The target was a dirigent protein from Poales, possibly a single domain of it.

Target sequence: MTNPPYSKFGALRNPPQEKELFFHLYLHHAHSGADQNQFEILASKRPNILGTTLVNDWLIYDKRGQGAKVVARAQGLHIQSGMKAKNWRSSFSIVFEDANARFKGSSLEVMGPHIRFGQWAIVGGTGEFTLARGIIHKTEVERLRDKNIIELKIHAFYTPMRAEAVSAGQWTLGP

Starting antibody Fv, with heavy (HC) and light (LC) chains each numbered sequentially: VH: EVQLVESGGGLVQPGGSLRLSCAASEFTFSFQYMSWVRQAPGKGLEWVSVIDLGGKTYYADSVKGRFTISRDSSKNTLYLQMNSLRAEDTAVYYCARNPGVFTLEYWGQGTLVTVSS VL: DIQMTQPPSPLFASVGDRVTITCRASQSIYERWAWYQQKPGKAPKLLIYKGYDFESGVPSRFSGSGSETEFTLTISSLQPDDFATYYCQQGLDYPITFGQGTKVEIK

A model of the two together, with the target as the first chain:
Amino acid sequence: MTNPPYSKFGALRNPPQEKELFFHLYLHHAHSGADQNQFEILASKRPNILGTTLVNDWLIYDKRGQGAKVVARAQGLHIQSGMKAKNWRSSFSIVFEDANARFKGSSLEVMGPHIRFGQWAIVGGTGEFTLARGIIHKTEVERLRDKNIIELKIHAFYTPMRAEAVSAGQWTLGP
Amino acid sequence: EVQLVESGGGLVQPGGSLRLSCAASEFTFSFQYMSWVRQAPGKGLEWVSVIDLGGKTYYADSVKGRFTISRDSSKNTLYLQMNSLRAEDTAVYYCARNPGVFTLEYWGQGTLVTVSS
Amino acid sequence: DIQMTQPPSPLFASVGDRVTITCRASQSIYERWAWYQQKPGKAPKLLIYKGYDFESGVPSRFSGSGSETEFTLTISSLQPDDFATYYCQQGLDYPITFGQGTKVEIK
Repeated sequence: MTNPPYSKFGALRNPPQEKELFFHLYLHHAHSGADQNQFEILASKRPNILGTTLVNDWLIYDKRGQGAKVVARAQGLHIQSGMKAKNWRSSFSIVFEDANARFKGSSLEVMGPHIRFGQWAIVGGTGEFTLARGIIHKTEVERLRDKNIIELKIHAFYTPMRAEAVSAGQWTLGP
Repeated sequence: EVQLVESGGGLVQPGGSLRLSCAASEFTFSFQYMSWVRQAPGKGLEWVSVIDLGGKTYYADSVKGRFTISRDSSKNTLYLQMNSLRAEDTAVYYCARNPGVFTLEYWGQGTLVTVSS
Repeated sequence: DIQMTQPPSPLFASVGDRVTITCRASQSIYERWAWYQQKPGKAPKLLIYKGYDFESGVPSRFSGSGSETEFTLTISSLQPDDFATYYCQQGLDYPITFGQGTKVEIK
């Protein structure tokens, strides 16, 4: 019995060591105005607006106030999924854009309810953040007319893997 | 800053036609619902029409068949073609945009349409 | 069509008063309501609304509540800038409909 030509399988001989990260960032939830970065694409007429769907491209900044720069974007969707109480289930990628960071282009894959407070789960990642798992703690810290600013405290564990290691029977750890 | 500026209002005789324009700045129409709302002198607000994300249009019964909403995304402009005008169409006409489907966050200054003999 | 009914105008009040305006819908609109403020000669301005994954920022003296068929706008301490006409709106279905307006006047 042979594997299909498009596949190779093997044992993981030298499993990569898990790394830990902490980020303290600020998400701009611009729900209206000139800088609007989320959009209602389906308005449900069901009770409790069940199934109402929004698409988001939220900007994430390195700090509050003057001199803050965009370091990532949270791109995905969220859907009202509760028949009784509202449950805005979010699913999105945090894609890093900081040109000066070694993890530019890497992502954290995120799921969870509510935008303004509580937790989001980190359920995966790409690039530097391969096999990421962890928690994002959210707190609304500012409420403006057209946007809300959400403090993100991110704590995750990940195992960077390099694709070229598959042919050699092992994965390469990132920095 | 989001700005909406209506134009094209004026005095017209019953049975006549007018085309209203709404020029938008600071955003594109690609991801926006856009509405027309009118207010007769001394009266309340009456929704007239909306165009959704896919270009589907909806109208109040009072204007259905006579008014046509449209947009030109290349000019970032919303239009309301008003035909077979009646005296009861006399109002200030506002264009407005939505952060959601039905809520009207930004309004233009309005343009007056007067229909009289 | 969903009809929205507000108290008749005018509603007289003094600076510092607590003002409550109640709006009723002819059928359930769940939490899809909005309130608009309009001053003479000006376009309406979106004041407060509900039913999304966020809450809009407004001066703390304004609050909105209610669901199903009854909704209220409350001004906890009326300021000189708050003398205006207030409209409720249902945001559930077409045609979009407004209440007839409630004008808040001094004295």

Every effect reported here rests on a predicted interface, so structures and outcomes alike were computed, not measured.

The first variant combined HC L53F in CDR-H2 with HC G100N in CDR-H3. Both original residues grazed target E40, and the leucine also brushed I41. Predicted affinity was higher than for the starting design, and this variant became the baseline. HC F53 packed on target I41 and HC N100 on E40, while LC Y52 and S56 gained contacts with target W88 and R145, respectively. Fuller packing may have helped, but neither substitution could be credited alone.

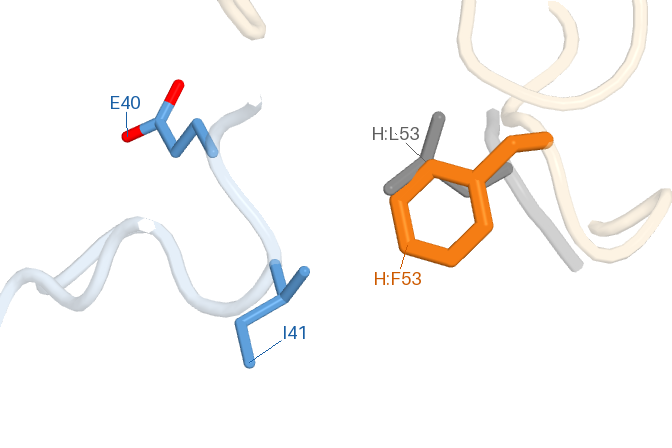
HC L53F beside target E40 and I41, with the old side chain gray, the new one orange and target residues blue. Here and below, any dashes link polar atoms that lie close in one sampled model; the text counts only contacts that most of the models share.

HC V101S replaced a CDR-H3 valine that packed on target E40 and A43 and made a backbone hydrogen bond to E40. Against the baseline, it was predicted to win on binding and was carried forward. Serine kept the backbone bond and added one from its side chain to E40. A small hydroxyl probably suited this acidic neighbor better than a hydrocarbon did.

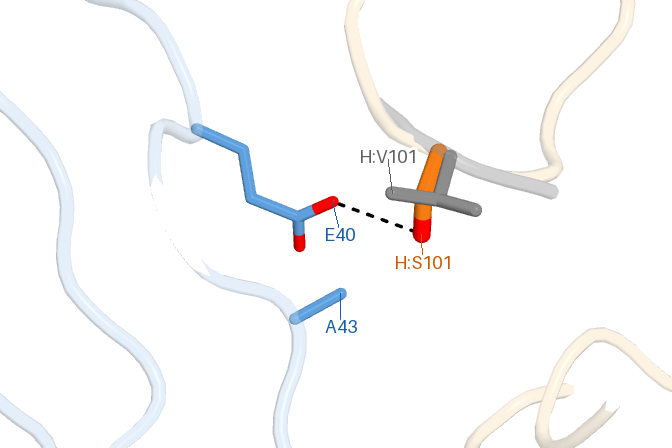
HC V101S with target E40 and A43.

LC R32I removed a CDR-L1 arginine that formed a salt bridge with target E40 and packed on I49. Binding-wise, the variant was modelled as impaired and was dropped. Isoleucine still packed on I49 but could not pair with E40. That loss likely outweighed a new salt bridge between LC E55 and target R143.

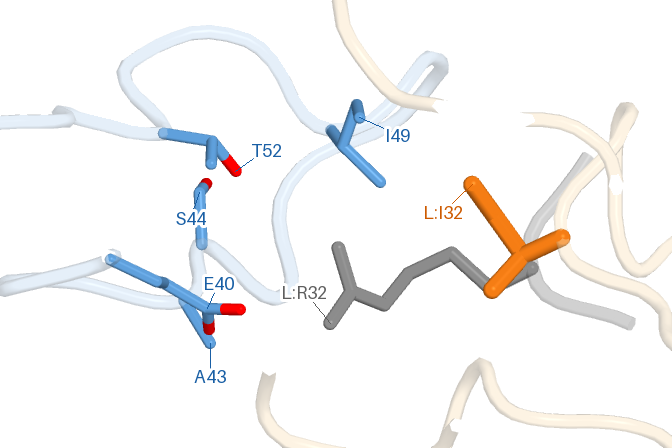
LC R32I among target E40, A43, S44, I49 and T52.

HC S101Y put an aromatic ring in place of the serine bonded to target E40. It brought a predicted loss in complex formation and was not kept. Tyrosine retained the backbone bond and packed on target A43, but the side-chain bond disappeared, as did HC N100's packing on E40. Its hydroxyl presumably sat too far out to stand in for serine's.

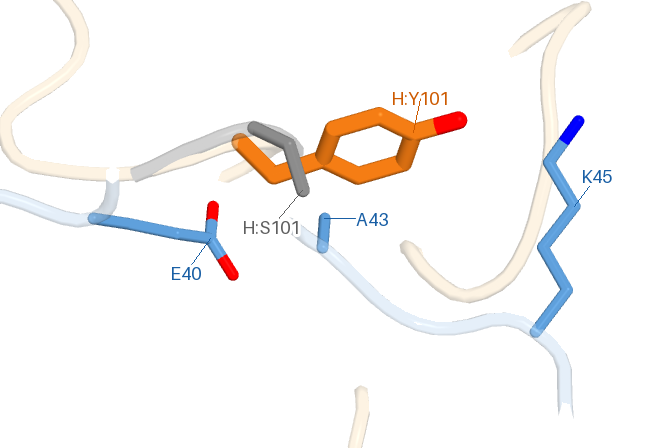
HC S101Y near target E40, A43 and K45.

LC R32L, D53E and F54V were tested together. The arginine had paired with target E40 and packed on I49. In CDR-L2, the aspartate had contacted target W88, I115 and R116, and the phenylalanine H29 and H31. Computed affinity was far below the baseline's, and the set was discarded. No reliable binding arrangement emerged, so new contacts could not be read. Losing the arginine's charge plausibly contributed, but the substitutions could not be separated.

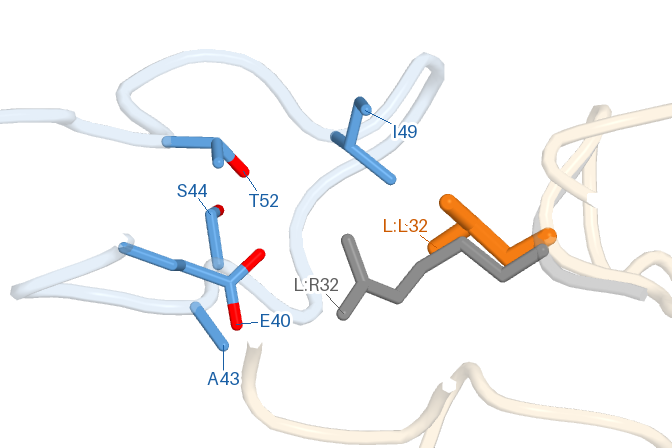
LC R32L, with the variant overlaid on the earlier pose, near target E40, I49 and T52.

HC F53L restored the original leucine where phenylalanine packed on target I41. It was predicted to tie with the baseline, and phenylalanine stayed. Leucine also packed on I41, so either hydrophobic side chain seemed adequate here. This hinted that HC G100N mattered more in the first variant.

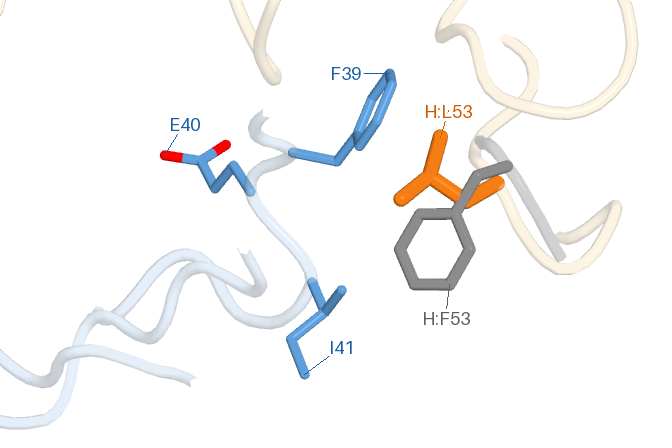
HC F53L beside target F39, E40 and I41.

HC Q32N and Y33F in CDR-H1 accompanied HC S101L. The glutamine had lightly touched target Q36 and F39, the tyrosine had grazed E40, and the serine had bonded to it. Modelled binding was impaired, and the baseline stood. HC N32 only brushed Q36, HC F33 had no stable contact, and HC L101 packed on E40 and A43 without hydrogen bonding. Removing hydroxyls near E40 was a likely cost, though HC F53 and N100 also lost their packing.

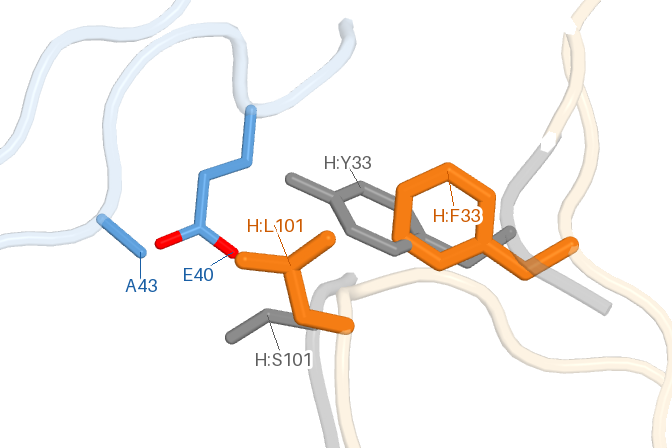
HC S101L and Y33F with target E40 and A43.

LC F54M exchanged the ring lying against target H29 and H31 for a flexible side chain. It made essentially no predicted difference to complex formation and was not adopted. Methionine left the histidines and only skimmed target R145, suggesting that the ring's packing contributed little.

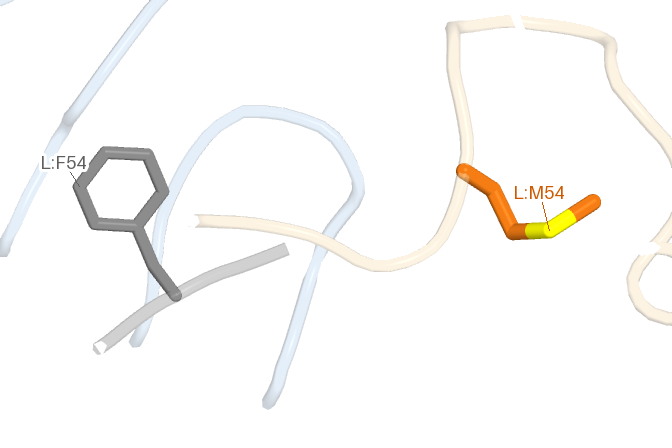
LC F54M, with the old binder overlaid on the new pose and no target residue near enough to draw.

HC F31Y added a hydroxyl to the CDR-H1 ring that packed on target F39. Predicted affinity exceeded the baseline's, and the substitution was retained. Tyrosine still packed on F39, while HC F53 gained target F39 and V55, and HC N100 lost its packing on E40. The hydroxyl had no evident partner, so the benefit may have come indirectly from better seating on this hydrophobic patch.

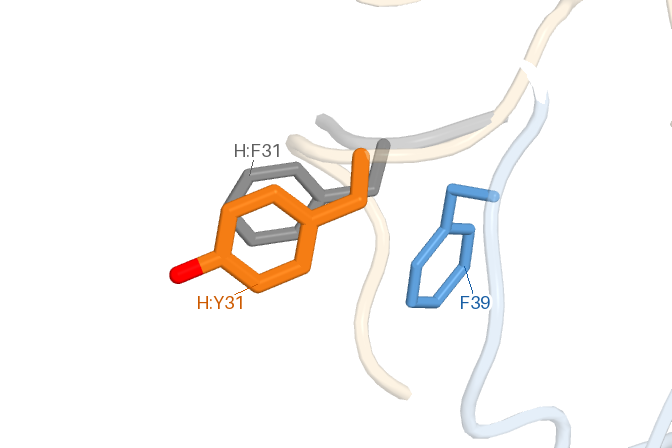
HC F31Y against target F39.

HC E105K and Y106T altered the end of CDR-H3. The glutamate had packed on target S32, bonded to the G33 backbone and sat near the like-charged D146, while the tyrosine had packed on G33. Against the baseline, the pair was predicted to lose heavily and was rejected. Lysine formed a salt bridge with D146 and bonded to S32, but neither new residue held G33, and HC Y33 lost a bond to the target E40 backbone. Better charge matching apparently could not offset these losses.

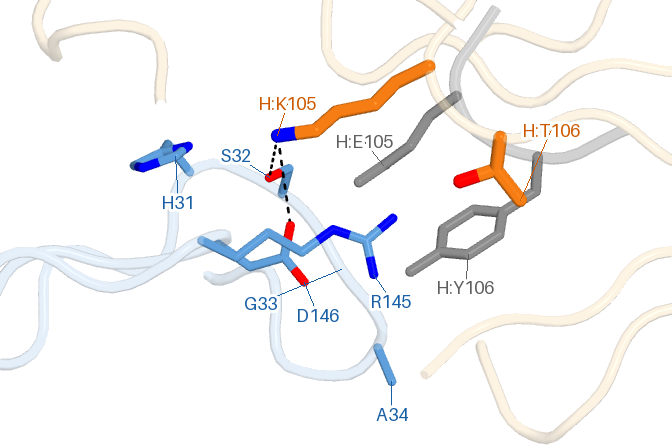
HC E105K and Y106T near target S32, G33, R145 and D146.

HC F53H was paired with LC D93E in CDR-L3. The phenylalanine had covered target F39, I41 and V55, and the aspartate had formed a salt bridge with K45. Binding was modelled as severely impaired, so neither was kept. Histidine bonded to the target E40 backbone but packed only on I41, and glutamate touched K45 without the salt bridge. Either a polar ring on a hydrophobic patch or a misplaced charge could have been responsible.

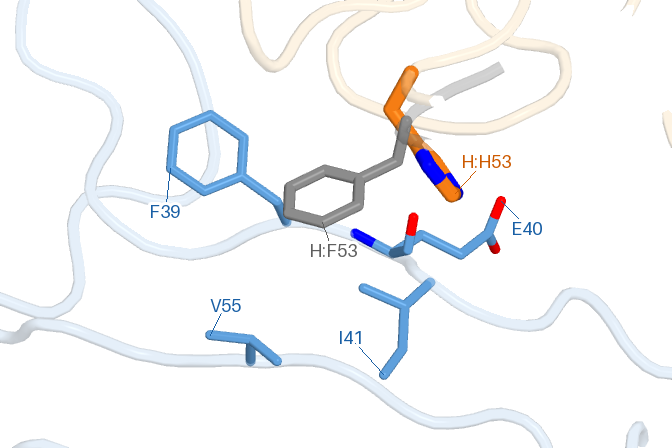
HC F53H with target F39, E40, I41 and V55.

Another variant combined HC Y31R, HC F53L and LC D53N. The tyrosine had packed on target F39, the phenylalanine on F39, I41 and V55, and the aspartate had grazed W88 and R116. The predicted consequence was a large loss in complex formation, leaving the baseline in place. Arginine hardly reached F39, leucine kept only I41, and asparagine had no stable partner. Uncovering F39 was a plausible cause, although the lost LC charge may also have mattered.

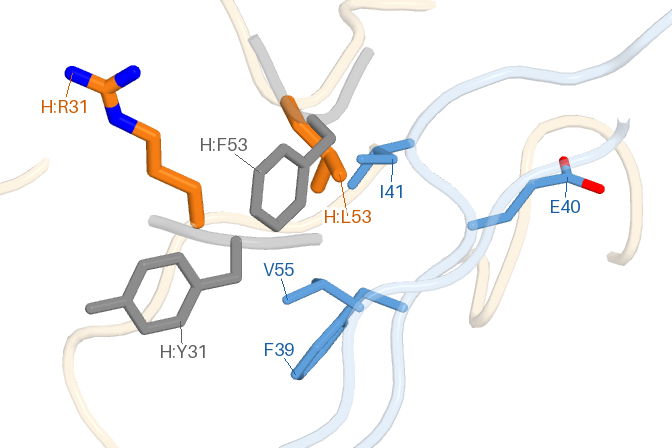
HC F53L and Y31R around target F39, E40, I41 and V55.

HC S101I replaced the serine bonded to target E40 with a branched hydrophobic residue. Computed affinity fell far below the baseline's, and serine stayed. Isoleucine packed on E40 without hydrogen bonding, HC Y33 lost its hold on E40, and HC F53 left target F39. The added bulk probably disturbed neighboring loops as well as removing the hydroxyl.

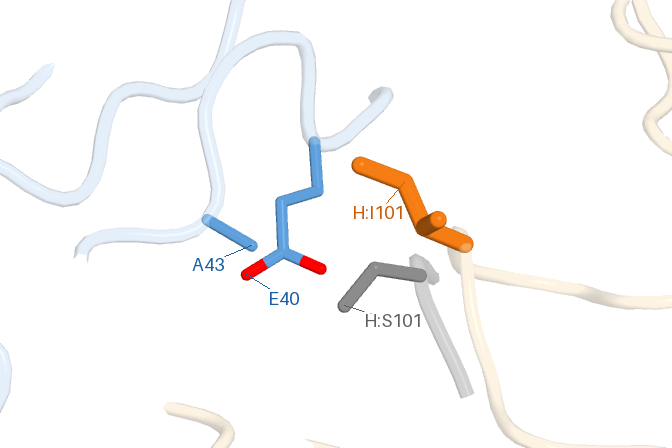
HC S101I beside target E40 and A43.

LC Y30L changed a CDR-L1 tyrosine resting on target P47. It was expected to roughly tie on binding and was not carried forward. Leucine packed on target K45 and I49 instead, apparently trading one contact on this loop for others of similar value.

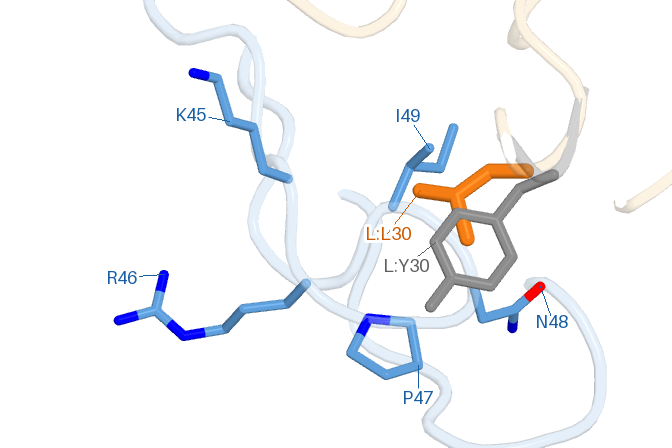
LC Y30L along the target loop from K45 to I49.

HC F27Y, Y33L and Y106F were introduced together. HC F27, in CDR-H1, had no stable contact, HC Y33 bonded to and packed on target E40, and HC Y106 packed on target G33. Modelled binding was greatly impaired, and the set was dropped. HC Y27 reached target A34 and HC F106 kept G33, but HC L33 lost E40, and HC F53 slipped off target F39 and V55. HC Y33L was the likeliest cause, though it was not tested alone.

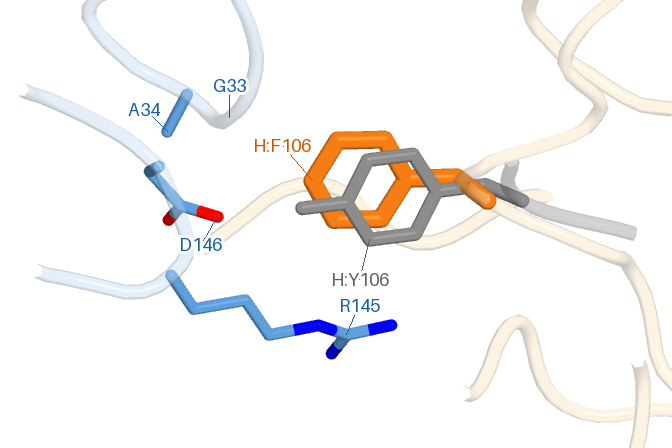
HC Y106F near target G33, A34, R145 and D146.

HC N98Q in CDR-H3 was combined with LC Y52V in CDR-L2 and LC L92Y in CDR-L3. The asparagine had no stable target contact, and the leucine packed on target K45. The tyrosine bonded to target E40 and packed on E40, I49, T52, L54 and W88. The predicted result was a gain in complex formation, and all three were kept. HC Q98 still had no steady partner and LC V52 retained only W88, while LC Y92 added a bond to the K45 backbone and LC D53 gained packing on target I115. Those additions may have helped, but the contacts did not explain why shrinking LC Y52 was tolerated.

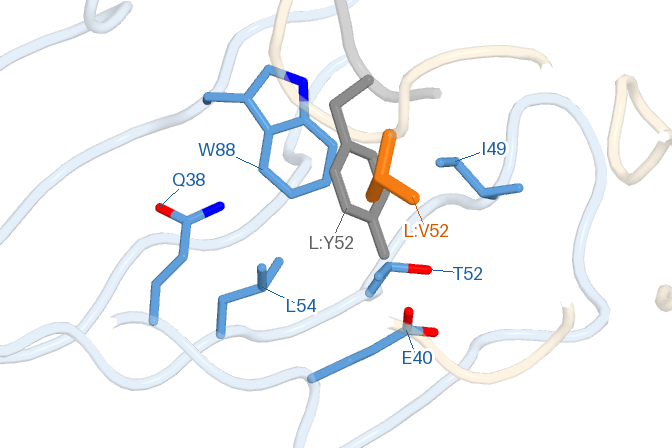
LC Y52V among target Q38, E40, I49, T52, L54 and W88.

This variant was the best overall, with a confidently modelled interface and far better predicted binding than the start. It carried HC F31Y, L53F, N98Q, G100N and V101S, plus LC Y52V and L92Y.

Final sequence: VH: EVQLVESGGGLVQPGGSLRLSCAASEFTFSYQYMSWVRQAPGKGLEWVSVIDFGGKTYYADSVKGRFTISRDSSKNTLYLQMNSLRAEDTAVYYCARQPNSFTLEYWGQGTLVTVSS VL: DIQMTQPPSPLFASVGDRVTITCRASQSIYERWAWYQQKPGKAPKLLIYKGVDFESGVPSRFSGSGSETEFTLTISSLQPDDFATYYCQQGYDYPITFGQGTKVEIK

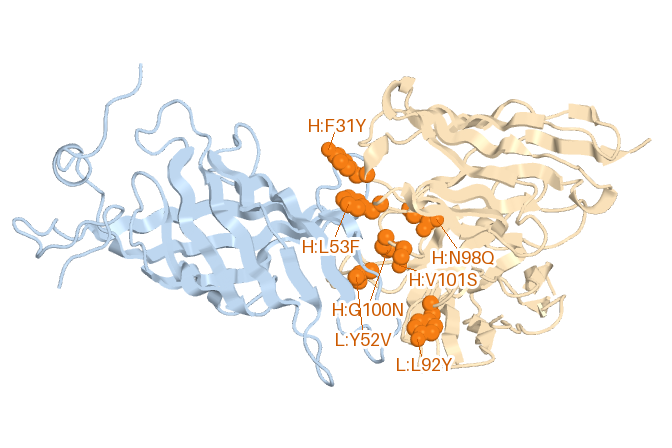
The final complex, with the target pale blue, the binder pale orange and side chains that differ from the start as orange spheres.

The predictions favored polar partners around target E40, most clearly a small hydroxyl at HC 101 and arginine at LC 32, probably supported by HC Y33. On the target F39, I41 and V55 patch, they favored tyrosine at HC 31 and a hydrophobic residue at HC 53. The best design also held target K45 with LC Y92 and D93, target G33 with HC R97, E105 and Y106, and the target H29, Q38, H78 and W88 region with LC D53, though none of these residues was tested alone. LC 30 tolerated leucine and LC 54 methionine. The changes to avoid were bulky or hydrophobic residues at HC 101, loss of the LC R32 charge and, less certainly, combinations that uncovered target F39 or gave up G33 for a salt bridge to D146.